Q: The target is copper resistance protein CopC from an Oxalobacteraceae bacterium: MNYFSFKRIFTIAAATLLASLAQLSWAHAVLQKSSPASNAVLSAAPKEIRTAFNEALEAAFSTITVSDDIGKMVATAKSNVDPADPKAMSLALPPMTAGRYHVKWTAVTVDGHRTHGTYTFSVRK

The starting nanobody, numbered sequentially like the target, is: QVQLQESGGGLVQAGGSLRLSCAASGSISSRRLWTWYRQAPGKQREWVATMFSGGETKYASSVEGRFTLSRDNAKNTVYLQMNSLKPEDTAVYYCNLYQRGRDYWGQGTQVTVSS

Here is the predicted structure of the unmutated complex.
């Protein structure tokens, strides 16, 4: 095998791998990052929830809600998919007291795939 | 695959108007996001406006009230109507289409607003 034949074979294999990795870019949303982080214990009440996903979200069907330990809804504002970064969505929070809080999120990707999840964070005294 | 072609840029005096177009060719999904970005020399790319699949539009605060997104689904084209242009709107404007887990970019169109 000469130099040009080996280089062409390697180039084709690399292109096939990159195309395969691009196809592994799933339509399903996977939560990659949150602020506050899951199980975080914060010394100050956060002013927002921000979640970031691997795929762009559909604003009409994607939501974040927050409740306290007895199930009372904390935020009454609507959550929003960030139009400048549609892989992220956020929810503005009112002033919060010390306690444990439950975040529930529903993410619908642009391609229509729905996922959901929950996590907690705490605000200490 | 998908290809995007921006058009409608040019030189305009402050206070003037331009309409940018972004036409998509190829296999276009009914579930897609259209986004405009802009980049001035030496600056970071700035988000301008987004149209979600259902047609809801959102704008950067710097352009809200002056810029309007619209679309023609039969032509797979989105438009950015830019009114009351200011010198700080000078930039290369880029169209982005997000569908099926992928971003597609146009090559950009220059908008120059003279004072």
């Amino acid at each position: 095998m000469n130099y040009f034949s080996f280089k062409r074979i390697f180039t084709i294999a690399a292109a096939t791998l990159l195309a395969s990795l691009a196809q592994l870019s799933w339509a399903h949303a996977v939560l990659q990052k949150s602020s506050p982080a899951s199980n975080a214990v914060l010394s100050a009440a956060p002013k927002e929830i921000r979640t970031a996903f691997n795929e762009a979200l559909e604003a009409a069907f994607s939501t974040i809600t927050v409740s306290d330990d007895i199930g009372k809804m904390v935020a009454t504002a609507k959550s929003n998919v960030d139009p400048a970064d549609p892989k992220a969505m956020s929810l503005a929070l009112p002033p919060m007291t010390a306690g444990r809080y439950h975040v529930k999120w529903t993410a619908v990707t642009v391609d229509g795939h729905r996922t959901h999840g929950t996590y907690t964070f705490s605000v200490r005294k | 695959q998908v290809q995007l072609q921006e058009s409608g840029g040019g030189l305009v005096q402050a206070g003037g108007s331009l309409r940018l177009s972004c036409a998509a060719s190829g296999s276009i999904s009914s579930r897609r996001l259209w986004t405009w970005y802009r980049q001035a020399p030496g600056k970071q790319r700035e988000w301008v406006a987004t149209m979600f699949s259902g047609g809801e539009t959102k704008y950067a605060s710097s352009v809200e009230g002056r810029f309007t997104l619209s679309r023609d689904n039969a032509k797979n084209t989105v438009y950015l109507q830019m009114n009351s242009l200011k010198p700080e709107d000078t930039a290369v404007y880029y169209c982005n289409l997000y569908q099926r887990g992928r971003d597609y970019w146009g090559q950009g169109t220059q908008v120059t607003v003279s004072s």

A: Every structure and outcome here is computed, and none is measured.

Q: Would the S53A variant be a stronger or a weaker candidate for binding?

A: Stronger, the predictions suggest, and it becomes the current lead. Serine and alanine at this CDR2 position both only graze target E58, so the contacts don't explain the gain.

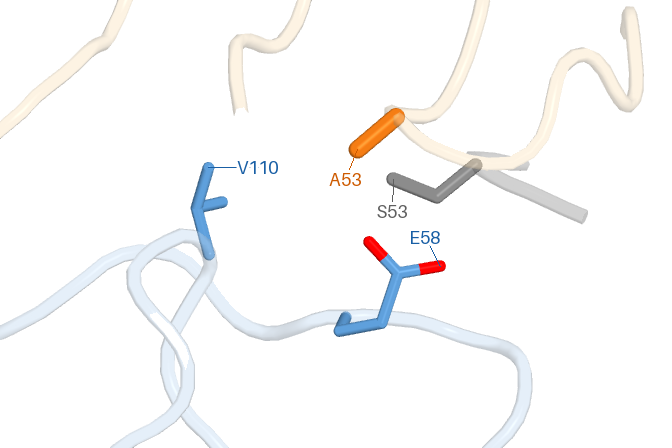
S53A near target E58 and V110, with the old side chain in gray, the new one in orange and target residues in blue. Each close-up shows one of several predicted models, with close polar atoms joined by dashes; the text follows the consensus of the predictions, so the two can differ.

Q: Is F52W a gain, a loss or neutral for binding?

A: A predicted gain, and it is carried forward. In CDR2, phenylalanine rests against target A59, V81 and P83. Tryptophan keeps A59 and P83, trades V81 for E58, and hydrogen-bonds to the target's L57 backbone. Its larger ring system offers an NH donor that phenylalanine lacks, which probably helps.

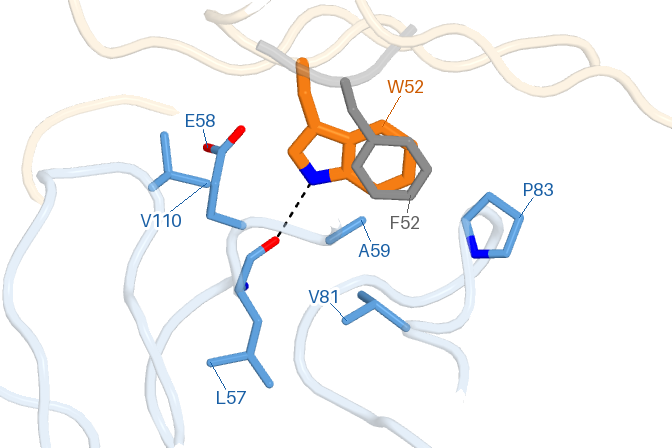
F52W with target L57, E58, A59, V81 and P83.

Q: If we make Y98R, do we lose affinity?

A: Yes, predicted affinity falls sharply, so tyrosine stays. This CDR3 residue hydrogen-bonds to target E55 and the A56 backbone, and lies against A56 and V110. Arginine exchanges all that for a salt bridge with E55, while bringing its positive charge near target K87. Repulsion there may outweigh the new pairing.

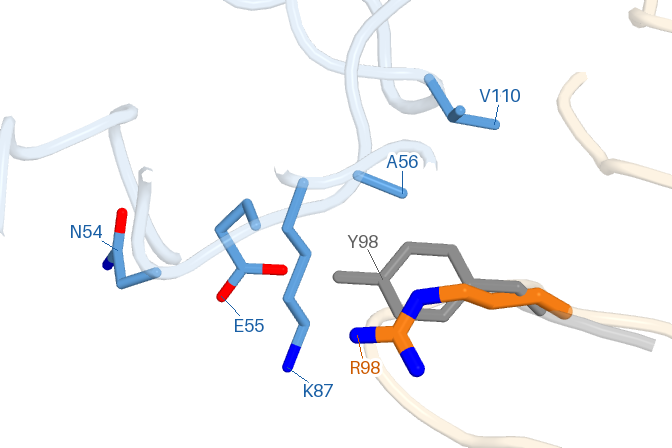
Y98R with target E55, A56, K87 and V110.

Q: Would L33Y make a stronger or a weaker candidate?

A: Much weaker, by prediction, and it is dropped. The CDR1 leucine sits against target P86 and V110. Tyrosine keeps both and adds A56, while binder W52 reaches target V81 and binder K58 hydrogen-bonds to target N80. The added contacts don't account for the loss; perhaps the bulky ring fits poorly.

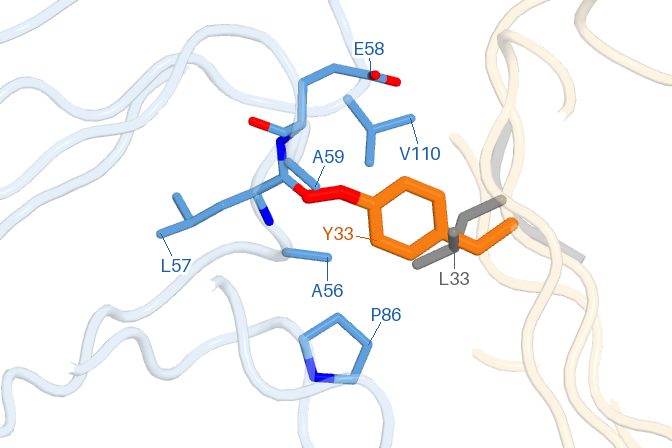
L33Y with target A56, P86 and V110.

Q: How would you label Y98E: gain, loss or neutral?

A: A predicted loss, leaving the current lead unchanged. Glutamate still touches target A56 but gives up V110 and both of tyrosine's hydrogen bonds. Elsewhere, binder Y37 gains a hydrogen bond to the target's A84 backbone, and binder W52 meets target V81. A negative charge near target E55 may be the problem.

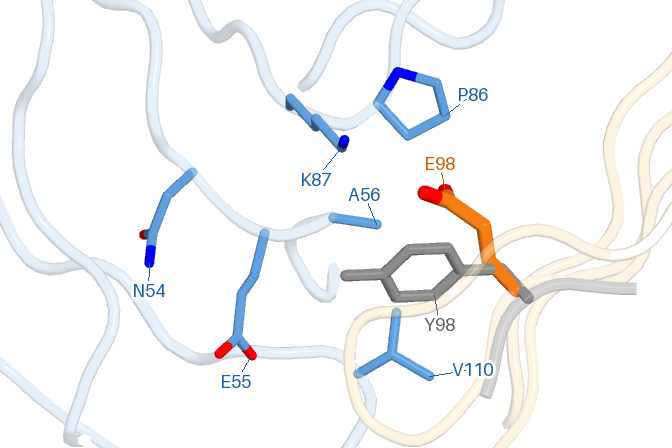
Y98E with target E55, A56, K87 and V110.

Q: Does K58R cost us affinity?

A: No, modelled affinity is about the same, and the current lead keeps lysine. Both CDR2 side chains lean on target P83, presumably through their hydrocarbon stems. Arginine adds a hydrogen bond to target N80, and binder R31 adds one to the target's D111 backbone, without evident benefit.

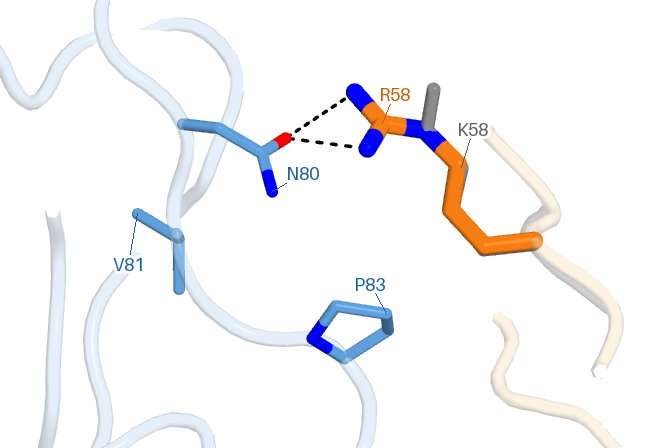
K58R with target N80, V81 and P83.

Q: Is L33S a stronger or a weaker candidate?

A: It is expected to be far weaker, so leucine remains. The variant cannot be placed reliably on the target, leaving its contacts unknown. Small, polar serine probably cannot replace leucine's hydrophobic contact with target P86 and V110.

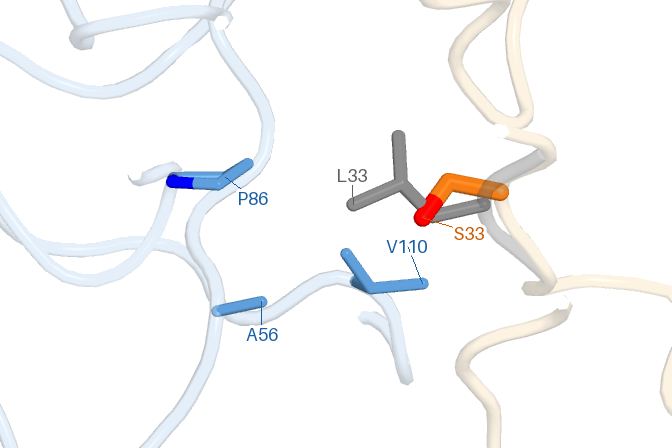
L33S overlaid on the earlier design's pose, with target A56, P86 and V110.

Q: Gain, loss or neutral for R100K?

A: Neutral in the predictions, and it is not adopted. This CDR3 position hydrogen-bonds to target D111 through its own backbone, before and after. That may be why swapping one positive side chain for another matters little.

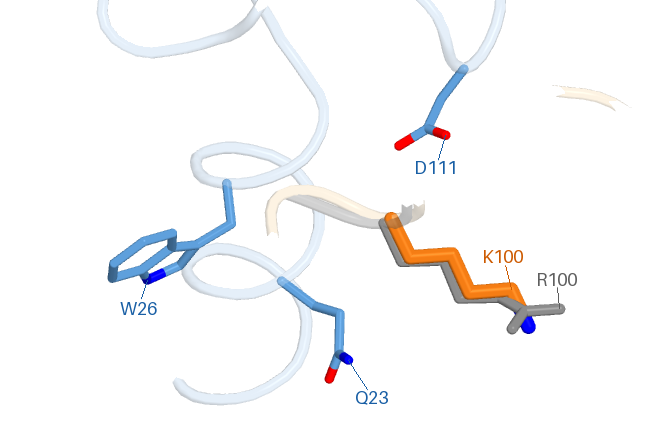
R100K with target Q23, W26 and D111.

Q: If we make K58P, does affinity drop?

A: Yes, computed affinity drops steeply, and the substitution is discarded. Lysine lies against target P83, whereas the proline variant has no dependable binding pose. Proline restricts the backbone and removes its NH, so it may distort this part of the nanobody in a way arginine does not.

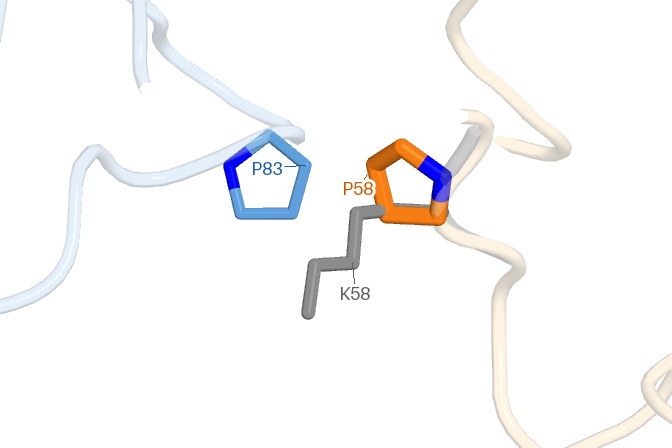
K58P overlaid on the earlier design's pose, with target P83.

Q: Would Y98N be stronger or weaker?

A: Neither; it is predicted to be about equivalent, and tyrosine stays. Asparagine loses tyrosine's hydrogen bonds and only brushes target A56 and V110. Other contacts may compensate: binder R31 and Y37 hydrogen-bond to the backbones of target V110 and A84, respectively, and binder W52 touches target V81. Given the arginine and glutamate results, staying uncharged seems to matter more here than keeping the ring.

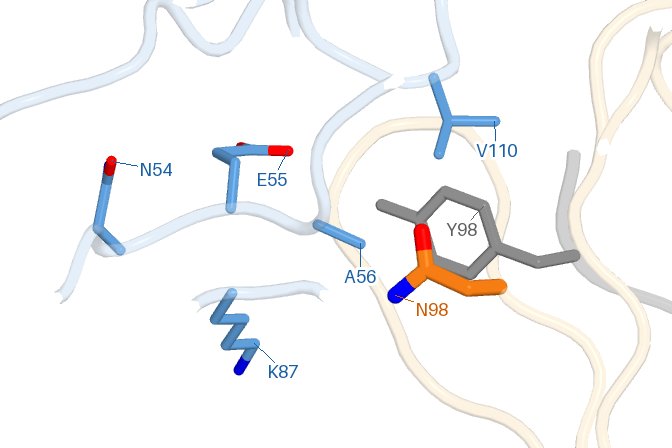
Y98N with target E55, A56, K87 and V110.

Q: Does G54N count as a gain, a loss or neutral?

A: A computed gain, so it joins S53A and F52W in the current lead. The CDR2 glycine has a faint contact with target E58, and asparagine an equally marginal one with target A60. Those contacts leave the improvement unexplained.

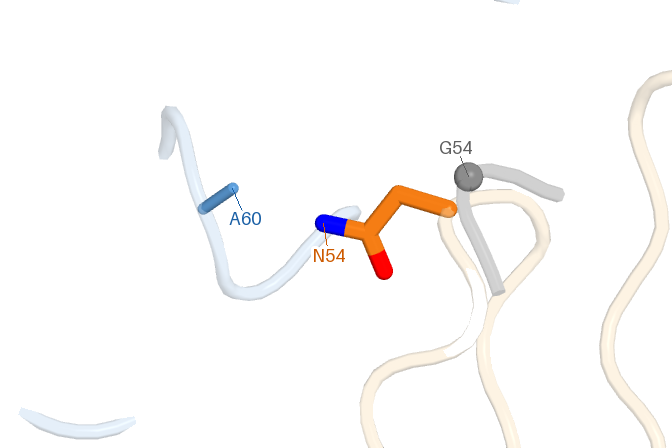
G54N beside target A60.

Q: If we make Y98E in this new lead, do we lose affinity?

A: Yes, predicted affinity falls, this time by a lot, and tyrosine is retained. In this design, tyrosine hydrogen-bonds to the target's A56 backbone and contacts A56 and V110. Glutamate preserves both A56 interactions but loses V110. Binder Y37 bonds to the target's A84 backbone and binder R100 settles against target D111, yet neither rescues it. Charge is again a plausible cause.

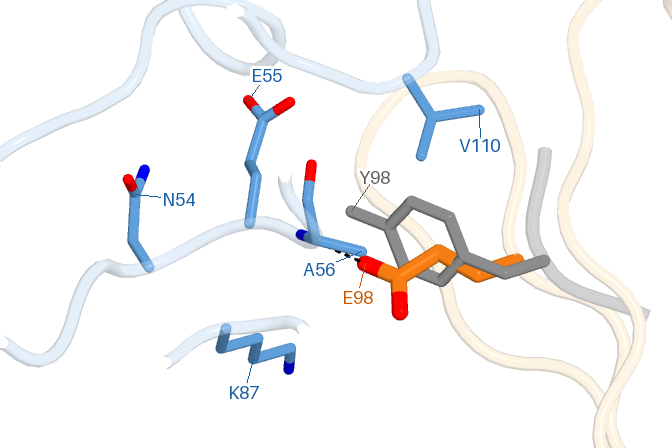
Y98E in the design carrying G54N, with target E55, A56, K87 and V110.

Q: Would R31I give a stronger or a weaker candidate?

A: A much weaker one, as modelled, so arginine stays in CDR1. Both side chains touch target D111, but binder L33 loses target V110, while binder Y37 gains its bond to the target's A84 backbone. Removing a positive charge beside an aspartate, or disturbing the nearby leucine, could be responsible.

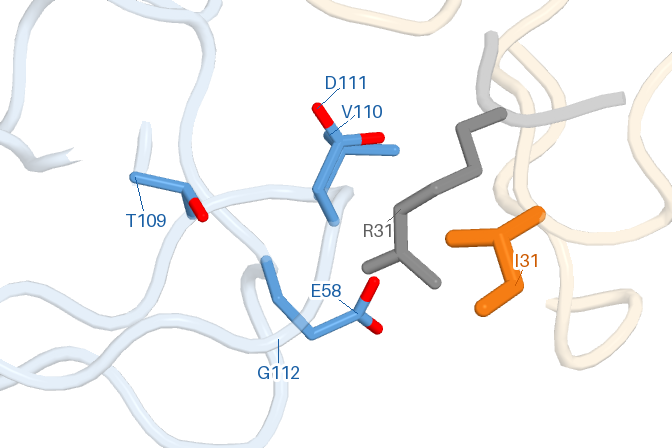
R31I with target V110, D111 and G112.

Q: With G54N present, is K58R a gain, a loss or neutral?

A: Predicted neutral again, and the current lead stands. Arginine meets target P83 just as lysine does. A new hydrogen bond from binder Y37 to the target's A84 backbone brings no clear advantage.

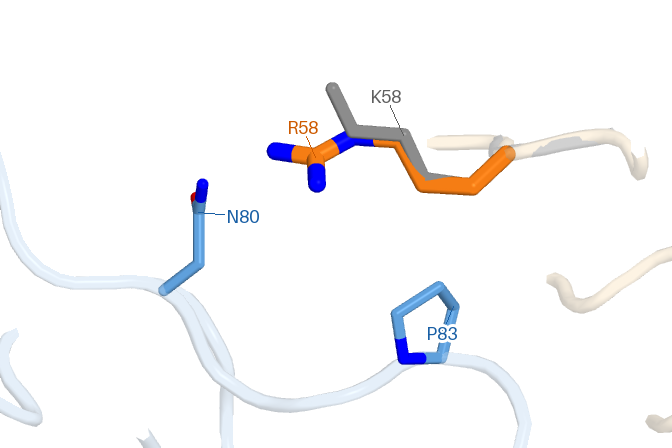
K58R in the design carrying G54N, with target N80 and P83.

Q: Do we lose affinity with E56D?

A: No, affinity is expected to hold, though the substitution is not carried forward. The CDR2 glutamate only skims target A59, and the shorter aspartate makes no consistent contact, so there seems little to lose.

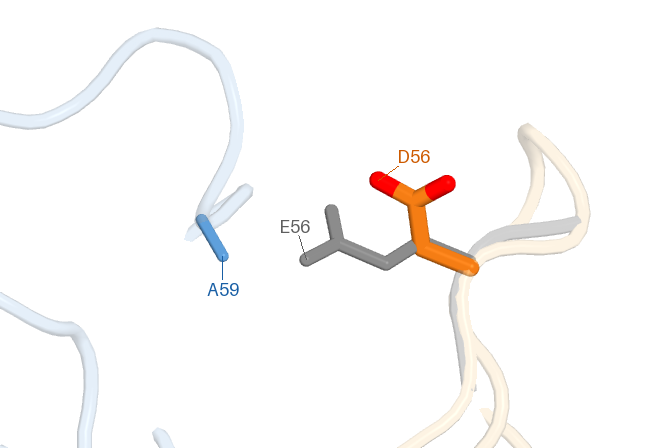
E56D near target A59.

Q: Would G101P be stronger or weaker?

A: Weaker, according to the predictions, and glycine stays. This CDR3 glycine lightly touches target E55, while proline has no lasting contact. Neighboring binder R100 now rests on target E55 and forms salt bridges with it and D111. Proline may force a loop shape that costs more than those bridges return.

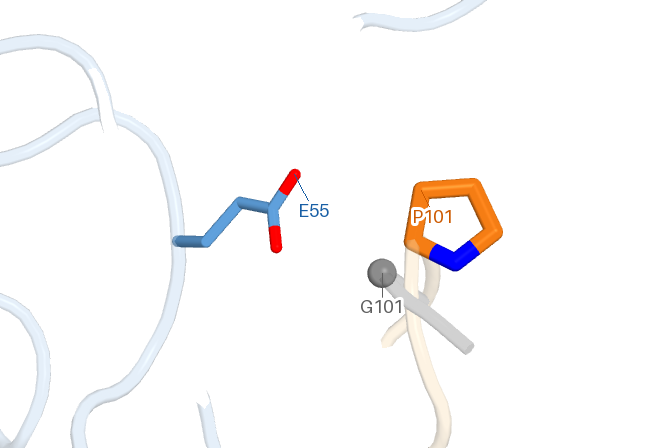
G101P near target E55.

Q: Is L33M a gain, a loss or neutral?

A: A modelled loss, so leucine is kept. Methionine touches target P86 and V110 as leucine does, so the contacts alone give no reason. Alongside tyrosine and serine, it suggests that leucine's compact, branched hydrophobic shape suits this spot.

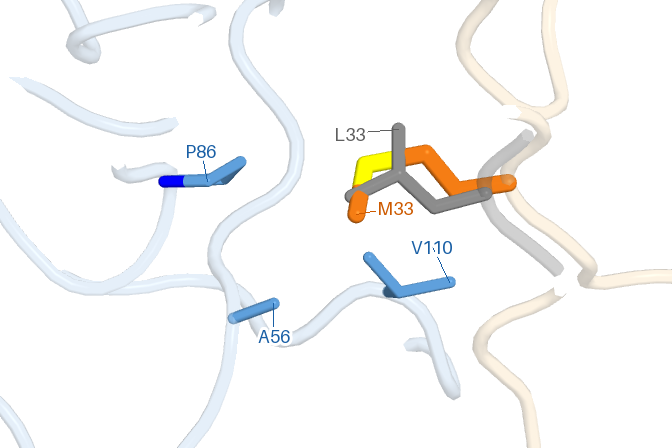
L33M with target A56, P86 and V110.

Q: Which design is best overall?

A: The one combining S53A, F52W and G54N: QVQLQESGGGLVQAGGSLRLSCAASGSISSRRLWTWYRQAPGKQREWVATMWANGETKYASSVEGRFTLSRDNAKNTVYLQMNSLKPEDTAVYYCNLYQRGRDYWGQGTQVTVSS

It is predicted to bind far better than the starting nanobody, with moderate confidence in the modelled interface.

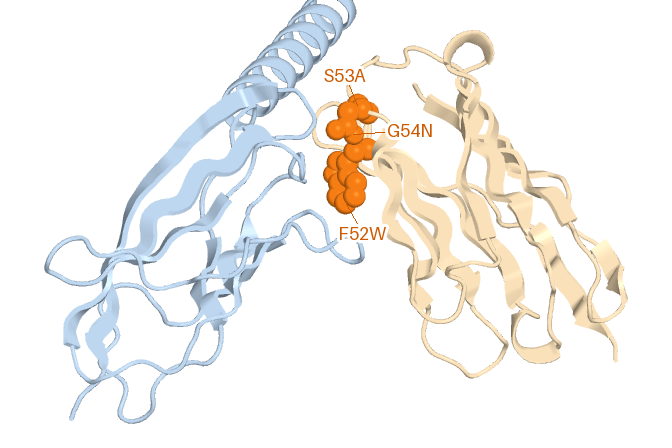
The whole final complex, with the target in pale blue, the binder in pale orange and binder A53, W52 and N54 side chains as orange spheres.

Q: What does this target want from a binder?

A: The predictions favor close packing against its loops, supported by hydrogen bonds to their backbone. Tryptophan at binder position 52 supplies both, covering target E58, A59, V81 and P83 and bonding to L57. Binder W47 and T50 bond to the target's P83 backbone, though neither is varied here.

Elsewhere on the binder, they favor leucine at 33 against target P86 and V110, arginine at 31 beside target D111, and lysine or arginine at 58 over target P83. Position 98, facing target A56 and V110, does best with uncharged tyrosine or asparagine. Alanine at 53 and asparagine at 54 help for unclear reasons, while 56 and 100 tolerate conservative substitutions.

They disfavor either charge at 98, isoleucine at 31, proline at 58 or 101, and tyrosine, serine or methionine at 33. Extra contacts, even salt bridges, do not by themselves mean better predicted binding.